Researcher: Y60 stands out at this site: an exposed tyrosine on the target that much of the binder gathers around. The target is a lipoprotein from Corynebacterium, possibly one domain of it, and the binder is a nanobody. Both chains are numbered sequentially from their first residue.
Target: MLKKRLAVIIPLTALTLASCSTENALESHLSSADQSSHQSLNLRSIYGDEWVEFAIVCPYAPKDTVEAELQLEDTPVPRFGFDETQSILVLKSTSSNTEWISFKRTHIVDLCPVLSDYDISFRPTDSTLDFVFNLKNNVWEPTN
Starting nanobody: EVQLVESGGGLVQAGGSLRLSCVASGINFEDNAIAWYRQPPGNERDWVATIFGDYISYADSVKGRFTVSRDNAKNTLYLQMNSLEPEDTATYYCWDYGNEIWGQGTLVTVSS

Predicted complex (target, then binder):
């Protein structure tokens, strides 16, 4: 009797590449900036015109909460949220494609500083985002 | 022998306040991520807030009304709930991220 082997080869969908580079565009911009001054920028200038909205996803916000608030499905958010080491920038294109960029909160920029109170919502990428350097934590932090 | 025990639930009128406690044994809250979740009757558990060290995050629905705090000497996590609404009626649970365990829950009923 021949044993049934069910080999399900699922084609890999287009994988949103995790940022494995040593540098991404926001980190590159901030790492060259004067730490003694605030930095005002817009993410459309940094990431390109195809990205029209962004959201910040902070540690421990769970998958179902983030998906409900952003009206997204099948996100890379873990069931109980990302751990404390990460802050996530979500970019949304005019065609509703998303790009998920992970930032190590101890390296160059922390999008989710202790005092942050961001709602989980999309904002325009052409709005001004202000950063100040936190000398204690040695990272740039958003103020708005 | 890790254990989480919630207490402080009860019946409260809309607009009222209540403070919940979560006492841990076998773990140190200071170095651990701990969350409050709640389960409304007939629904799934919903995230309320998480604390790790000095970092605290809240679900949008409770921001400005609920406050998480911690007493490390008592190994206790608190949830101060103000301006309570009938939709806050739920069983409230602690969740420990490190050991992946729930407490037994404490029932909060908000009457209109």
């Amino acid at each position: 009797m021949l044993k049934k082997r069910l080999a399900v080869i699922i084609p890999l969908t287009a994988l949103t590449l995790a940022s494995c580079s040593t540098e991404n565009a926001l980190e590159s911009h901030l790492s060259s900036a004067d730490q003694s001054s605030h930095q005002s920028l817009n993410l459309r200038s940094i990431y390109g015109d195809e990205w029209v909205e962004f959201a910040i996803v902070c540690p421990y916000a769970p998958k179902d909460t983030v998906e409900a608030e952003l009206q997204l499905e099948d996100t890379p958010v873990p069931r109980f949220g990302f751990d404390e080491t990460q802050s996530i920038l979500v970019l949304k294109s005019t065609s509703s494609n998303t790009e998920w960029i992970s930032f190590k909160r101890t390296h160059i920029v922390d999008l989710c500083p202790v005092l942050s109170d961001y709602d989980i919502s999309f904002r325009p990428t052409d709005s001004t985002l202000d950063f100040v350097f936190n000398l204690k934590n040695n990272v740039w932090e958003p103020t708005n | 022998e890790v254990q989480l025990v919630e207490s402080g639930g009860g019946l409260v009128q809309a607009g009222g306040s209540l403070r919940l406690s979560c006492v841990a044994s076998g773990i140190n809250f200071e170095d651990n991520a701990i969350a409050w979740y709640r389960q409304p009757p007939g629904n799934e558990r919903d995230w309320v807030a998480t604390i790790f060290g000095d970092y605290i995050s809240y679900a949008d629905s409770v921001k400005g009304r609920f406050t998480v705090s911690r007493d490390n000497a008592k190994n206790t996590l608190y949830l101060q709930m103000n301006s309570l609404e009938p939709e806050d009626t739920a069983t409230y649970y602690c969740w420990d991220y490190g050991n992946e365990i729930w407490g037994q829950g404490t029932l909060v009923t908000v009457s209109s």
What holds the starting pose together?

Modeller: First, a caution: every structure and every binding outcome here is computed, and none is measured. In the starting model, the binder's A33, W47, T50, F52, Y55 and Y97 all touch the target's Y60. Binder residues Y37, W95, Y97 and W102 cover the target's F80. At another edge, the binder's K63 forms a salt bridge with the target's D119. The target also shows acidic residues, including D64, E69, D83, E84 and D117. The binder's E44 sits near D64, and its D60 near E69 and D119, so like charges already face each other there.

Researcher: Start with CDR2. What does F52->N do, swapping a large aromatic for a small polar side chain?

Modeller: That mutant is much less likely to bind, by the model. F52 packs against the target's Y60 and E84, while N52 has no reliably predicted placement. The likely reason is size: asparagine offers less surface to cover Y60. The starting design remains the current lead.

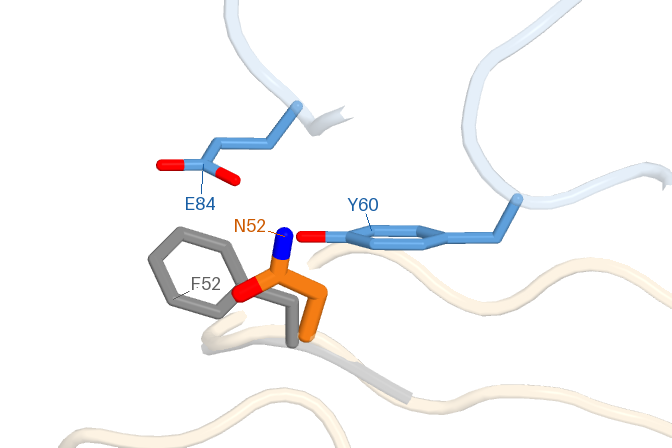
Close-up of F52->N laid onto the earlier design's pose, with the old side chain gray, the new one orange, and the target's Y60 and E84 blue. Here and below, any dashes link polar atoms that lie close in one sampled model; a bond that most other predictions lack is treated as absent in the text.

Researcher: Now CDR3. How does Y97->E fare, with an acid replacing a tyrosine?

Modeller: Predicted affinity falls sharply. Y97 lies against the target's Y60 and F80, and the model cannot settle the mutant into a dependable pose. Glutamate has no aromatic ring to set against those two, and it brings negative charge to an already acidic target, which probably hurts. The edit is dropped.

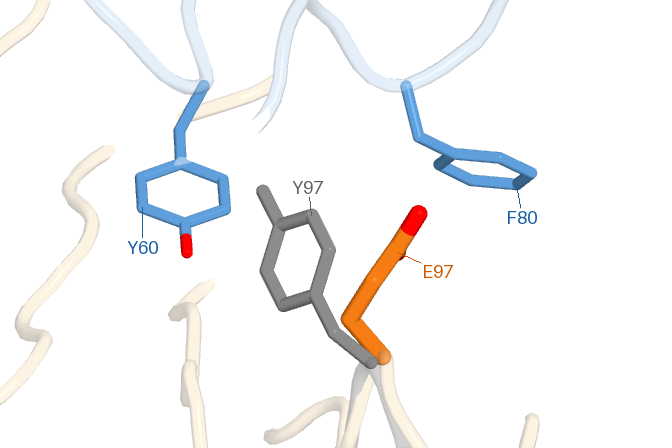
Close-up of Y97->E laid onto the earlier design's pose, with the target's Y60 and F80.

Researcher: Take two CDR2 edits together: F52->I + Y55->D. Can a greasy, non-aromatic residue serve at 52 while 55 turns acidic?

Modeller: The pair is computed to be strongly unfavorable. F52 contacts the target's Y60 and E84, and Y55 contacts its P59, Y60 and R105. Neither replacement has a trustworthy modelled position. Losing two aromatic rings at once is a plausible cause, but the pair cannot show which edit does more harm. The lead stands.

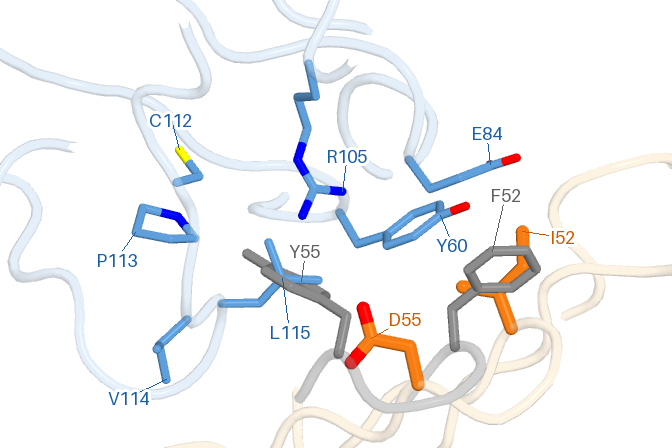
Close-up of F52->I + Y55->D, with the target's Y60, E84 and R105 among the residues drawn.

Researcher: A gentler change at 55, then, joined to a charge in CDR1: A33->E + Y55->F?

Modeller: Much less likely to bind, by the model. A33 is a small residue resting on the target's Y60, and Y55 touches P59, Y60 and R105. The mutant's pose is too uncertain to read new contacts from. Placing a larger, charged side chain where alanine meets an aromatic ring may be the costly part, though Y55->F also removes a hydroxyl and the two are not separated. Neither edit is kept.

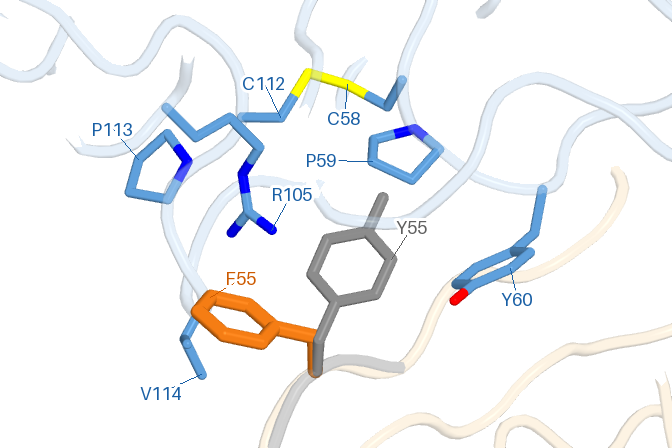
Close-up of Y55->F laid onto the earlier design's pose, with the target's P59, Y60 and R105 among the residues drawn.

Researcher: What about Y55->H + Y97->G, which touches both CDR2 and CDR3?

Modeller: Predicted affinity drops by a large margin. In the lead, Y55 reaches the target's P59, Y60 and R105, and Y97 covers Y60 and F80. The model finds no dependable arrangement for the replacements. Glycine has no side chain to cover anything, so a loss at 97 is easy to infer, but the share due to histidine stays unknown. The lead is unchanged.

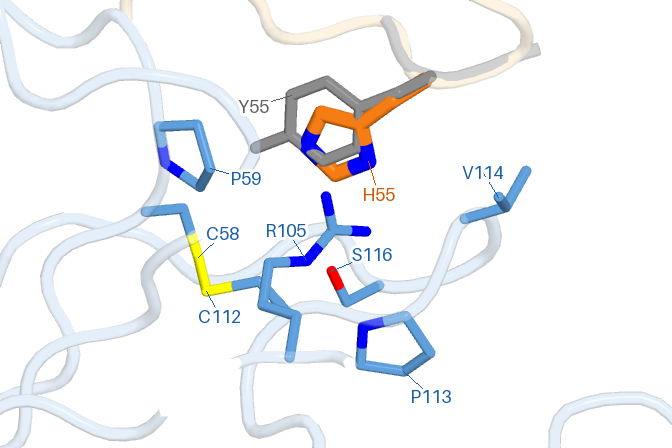
Close-up of Y55->H laid onto the earlier design's pose, with the target's P59 and R105 among the residues drawn.

Researcher: Is grease alone enough at 97? Consider Y97->L.

Modeller: It is computed to be highly unfavorable. The tyrosine's contacts are with the target's Y60 and F80, and the leucine cannot be placed with confidence. Leucine is hydrophobic but lacks both the ring and the hydroxyl, so hydrophobicity by itself seems insufficient here. The current lead stays as it was.

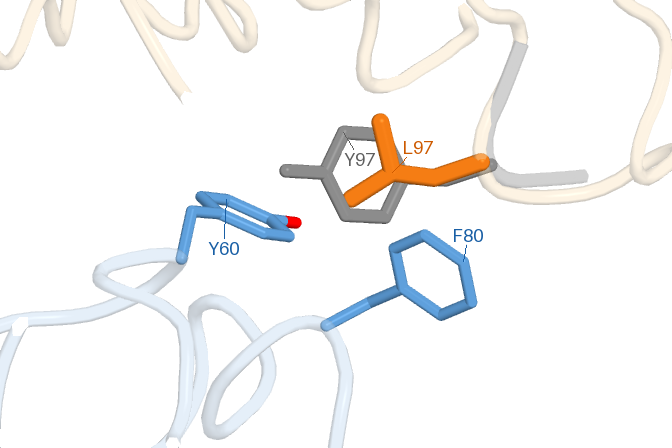
Close-up of Y97->L laid onto the earlier design's pose, with the target's Y60 and F80.

Researcher: Back to 52, this time with a positive charge, plus a trim in CDR1: F29->V + F52->K?

Modeller: This mutant is more likely to bind, by the model, and becomes the current lead. K52 still packs on the target's Y60 and E84, and it adds a salt bridge with E84. Position 29 has no steady target contact before or after. Opposite charges pairing at 52 is the likeliest explanation, although F29->V comes along and its share is not isolated.

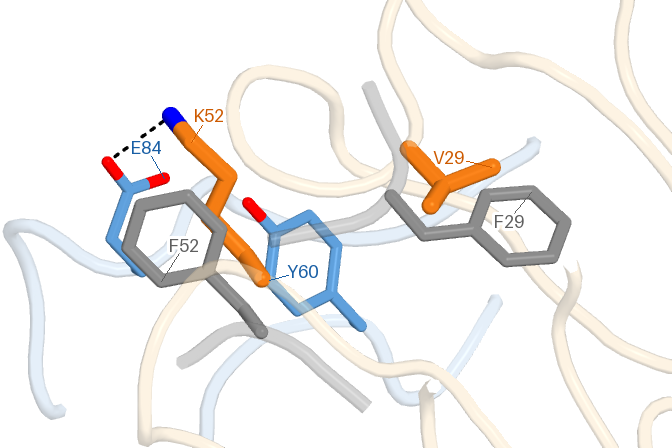
Close-up of F29->V + F52->K, with the target's Y60 and E84.

Researcher: With V29 and K52 in place, what does D54->Y + Y55->H do at the neighboring CDR2 positions?

Modeller: Predicted affinity falls steeply. D54 makes only a marginal contact with the target's V114, whereas Y55 holds P59, Y60 and R105. The mutant has no pose worth interpreting. Giving up the tyrosine at 55 is the more obvious loss, but that is an inference from a pair. Both edits are discarded.

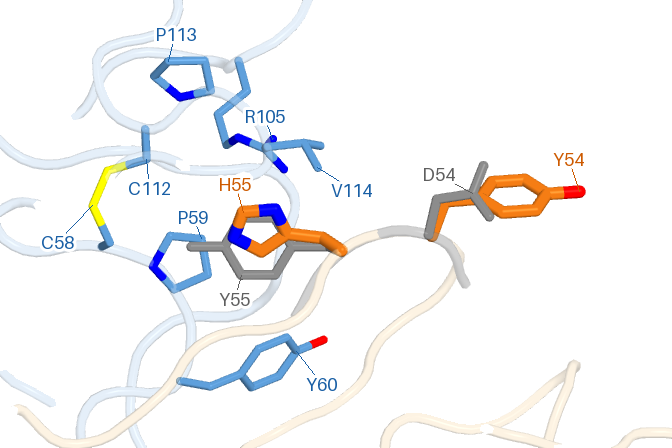
Close-up of D54->Y + Y55->H laid onto the earlier design's pose, with the target's P59, Y60 and R105 among the residues drawn.

Researcher: Could a larger hydrophobic residue fill more space at 33? Try A33->L + D54->A.

Modeller: Far less likely to bind, by the model. L33 does still pack on the target's Y60, but the surroundings change. The binder's W47 leaves Y60 for T65, Y37 loses F80, and K52 no longer packs on E84. D54's slight contact with V114 goes too, while D60 gains packing on I120. Leucine's extra bulk may crowd its neighbors; the D54 edit could also contribute. The lead keeps A33 and D54.

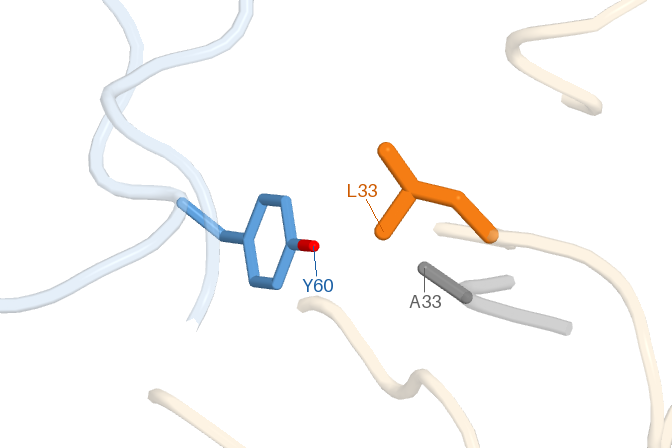
Close-up of A33->L, with the target's Y60.

Researcher: And T50->Y + Y97->R, adding a ring in CDR2 and a positive charge in CDR3?

Modeller: The pair is computed to be very unfavorable. T50 and Y97 both touch the target's Y60, and Y97 also covers F80. No reliable placement emerges for either new side chain. Arginine's charge could in principle suit an acidic target, but it does not replace an aromatic ring over Y60 and F80. T50->Y may share the blame. The lead is retained.

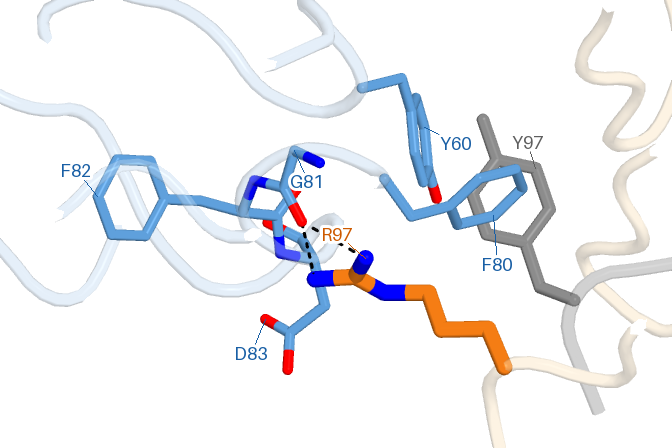
Close-up of Y97->R, with the target's Y60, F80 and D83 among the residues drawn.

Researcher: S57, also in CDR2, is small and polar. What follows from I34->M + S57->L?

Modeller: Predicted affinity falls, though not as severely as with the last pair. S57's side chain hydrogen-bonds to the backbone of the target's P59. L57 gives that up and packs on C58 and A61 instead. Elsewhere, W47 trades Y60 for T65, D60 loses its hydrogen bond to the backbone of I120, and Y55 gains one to the backbone of P59. Leucine cannot make a side-chain hydrogen bond, a probable cost, but I34->M is not ruled out. Neither edit is carried forward.

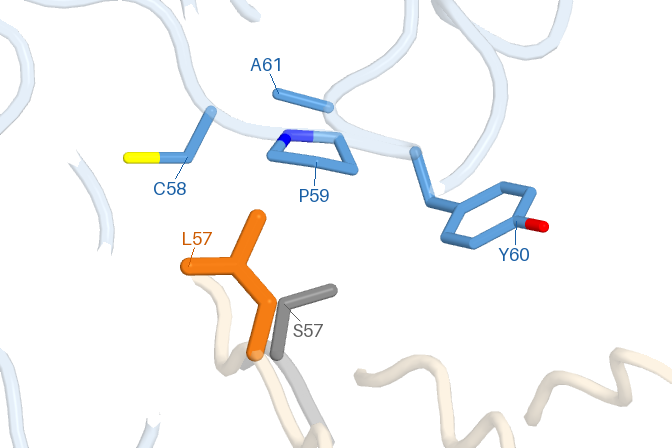
Close-up of S57->L, with the target's C58, P59, Y60 and A61.

Researcher: Consider two residues with no steady target contact: N32->H in CDR1 + G98->D in CDR3.

Modeller: Binding is predicted to improve, and both edits join the current lead. H32 and D98 themselves still make no steady contact. The visible changes are next door: the binder's Y37 now also packs on the target's P62, and Y97 gains a hydrogen bond to the backbone of G81. An indirect effect on those tyrosines is possible, but the contacts do not show how it would arise or which edit matters.

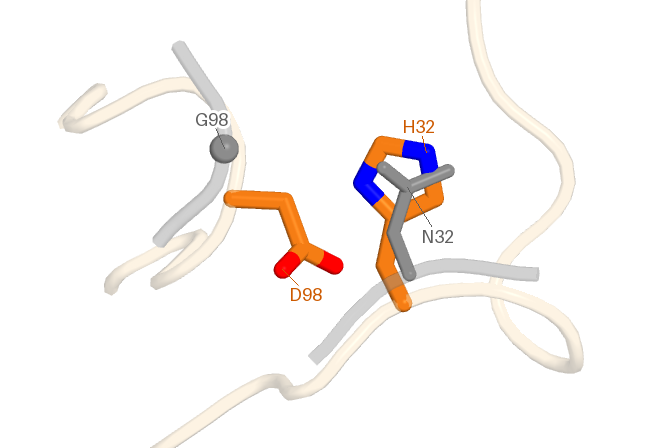
Close-up of N32->H + G98->D, where no target residue is close enough to be drawn.

Researcher: What if the starting residues return at two positions: V29->F + K52->F?

Modeller: Much less likely to bind, by the model. F52 still packs on the target's Y60 and E84, but the salt bridge with E84 is gone. Y37 also loses P62, Y55 loses R105, and S57 loses its hydrogen bond to the backbone of P59. The missing charge pair is the clearest candidate, although position 29 changes as well. V29 and K52 stay in the lead.

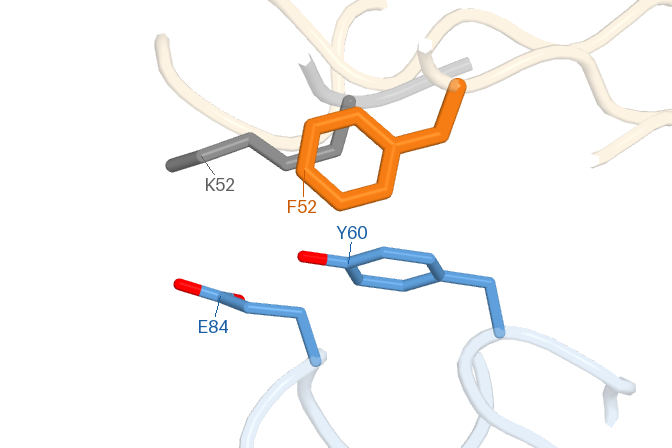
Close-up of K52->F, with the target's Y60 and E84.

Researcher: How about a single polar-for-polar swap, S57->N?

Modeller: This one is computed to be favorable, and N57 enters the current lead. Both serine and asparagine hydrogen-bond through the side chain to the backbone of the target's P59. Since the listed contact is the same, it does not explain the gain. What can be said is that a somewhat larger polar residue is tolerated and preferred here, and that the credit belongs to this edit alone.

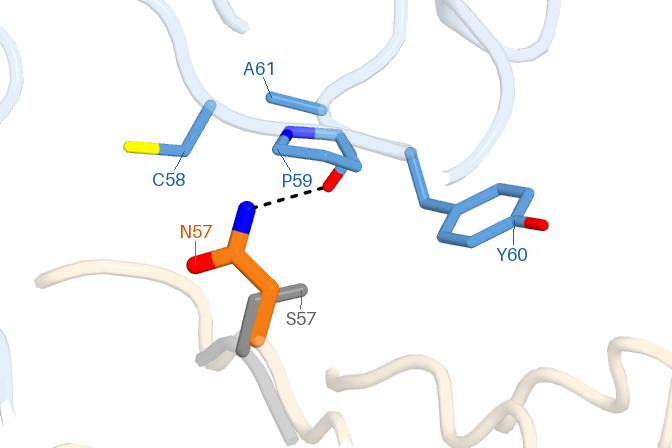
Close-up of S57->N, with the target's C58, P59, Y60 and A61.

Researcher: Then test grease there again: I34->M + N57->I?

Modeller: Less likely to bind, by the model. I57 packs on the target's C58 but loses the hydrogen bond to the backbone of P59. The binder's W47 also loses Y60 and Y55 loses R105, while Y55 gains a hydrogen bond to the P59 backbone. Isoleucine's lack of polarity is a reasonable explanation, with I34->M again a confounder. N57 remains.

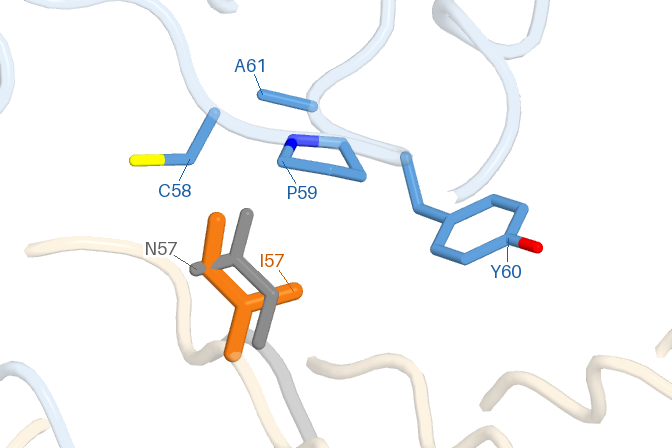
Close-up of N57->I, with the target's C58, P59, Y60 and A61.

Researcher: And K52->A + Y97->F, which removes a charge and a hydroxyl?

Modeller: Predicted affinity falls. A52 keeps the target's Y60 but loses E84 entirely, salt bridge included. F97 still covers Y60 and F80, yet it loses D83 and the hydrogen bond to the backbone of G81. W47 also lets go of T65. Both losses of polar contact probably count, in unknown proportion. The lead is not replaced.

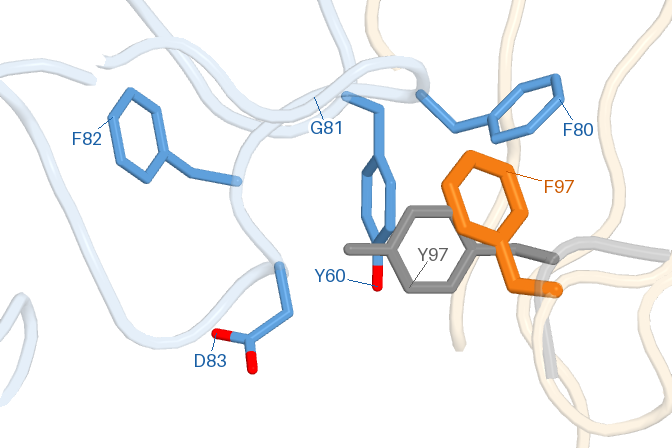
Close-up of Y97->F, with the target's Y60, F80, G81 and D83 among the residues drawn.

Researcher: So which design is best overall?

Modeller: The one carrying F29->V, N32->H, F52->K, S57->N and G98->D. It is predicted to bind far better than the start, and its modelled interface is confident.
Final nanobody: EVQLVESGGGLVQAGGSLRLSCVASGINVEDHAIAWYRQPPGNERDWVATIKGDYINYADSVKGRFTVSRDNAKNTLYLQMNSLEPEDTATYYCWDYDNEIWGQGTLVTVSS

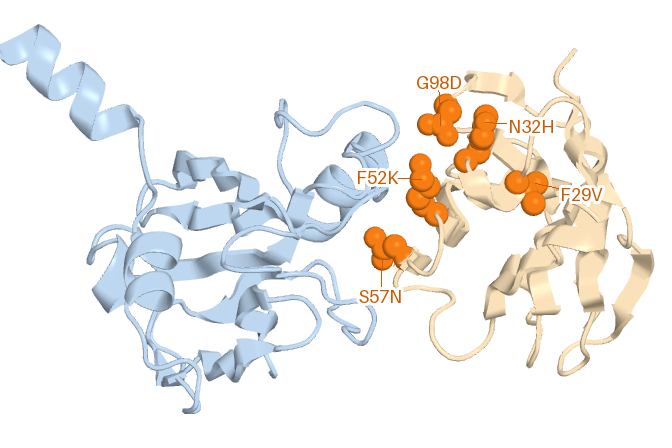
The whole final complex, with the target pale blue, the binder pale orange, and the side chains that differ from the start as orange spheres.

Researcher: What does this target want from a binder?

Modeller: The predictions favor an aromatic surface around the target's Y60 and F80, edged with well-placed polar and positive groups. At 97, tyrosine is preferred: E and L fail alone, and G, R and F fare worse in pairs. At 55, tyrosine also looks best, since D, F and H all do badly, though always beside another edit. At 52, lysine suits Y60 and E84 better than the alternatives seen, but its gain was never separated from F29->V. At 57, a small polar side chain that hydrogen-bonds to the P59 backbone is favored, N over S, while L and I do worse alongside I34->M. At 33, small alanine seems safer than E or L, again judged only from pairs.

The binder's K63, untested here, pairs with the target's D117 and D119 in the final model, so keeping its positive charge is sensible. The binder's W47, W95 and W102 also line the interface and were never varied. What to avoid is acid facing the target's acidic patches, and bulk or grease where a small or polar residue already fits. E44 near D64, and D60 near E69 and D119, remain like-charge neighbors. D60 also hydrogen-bonds to the I120 backbone, so E44 looks the simpler place to explore next.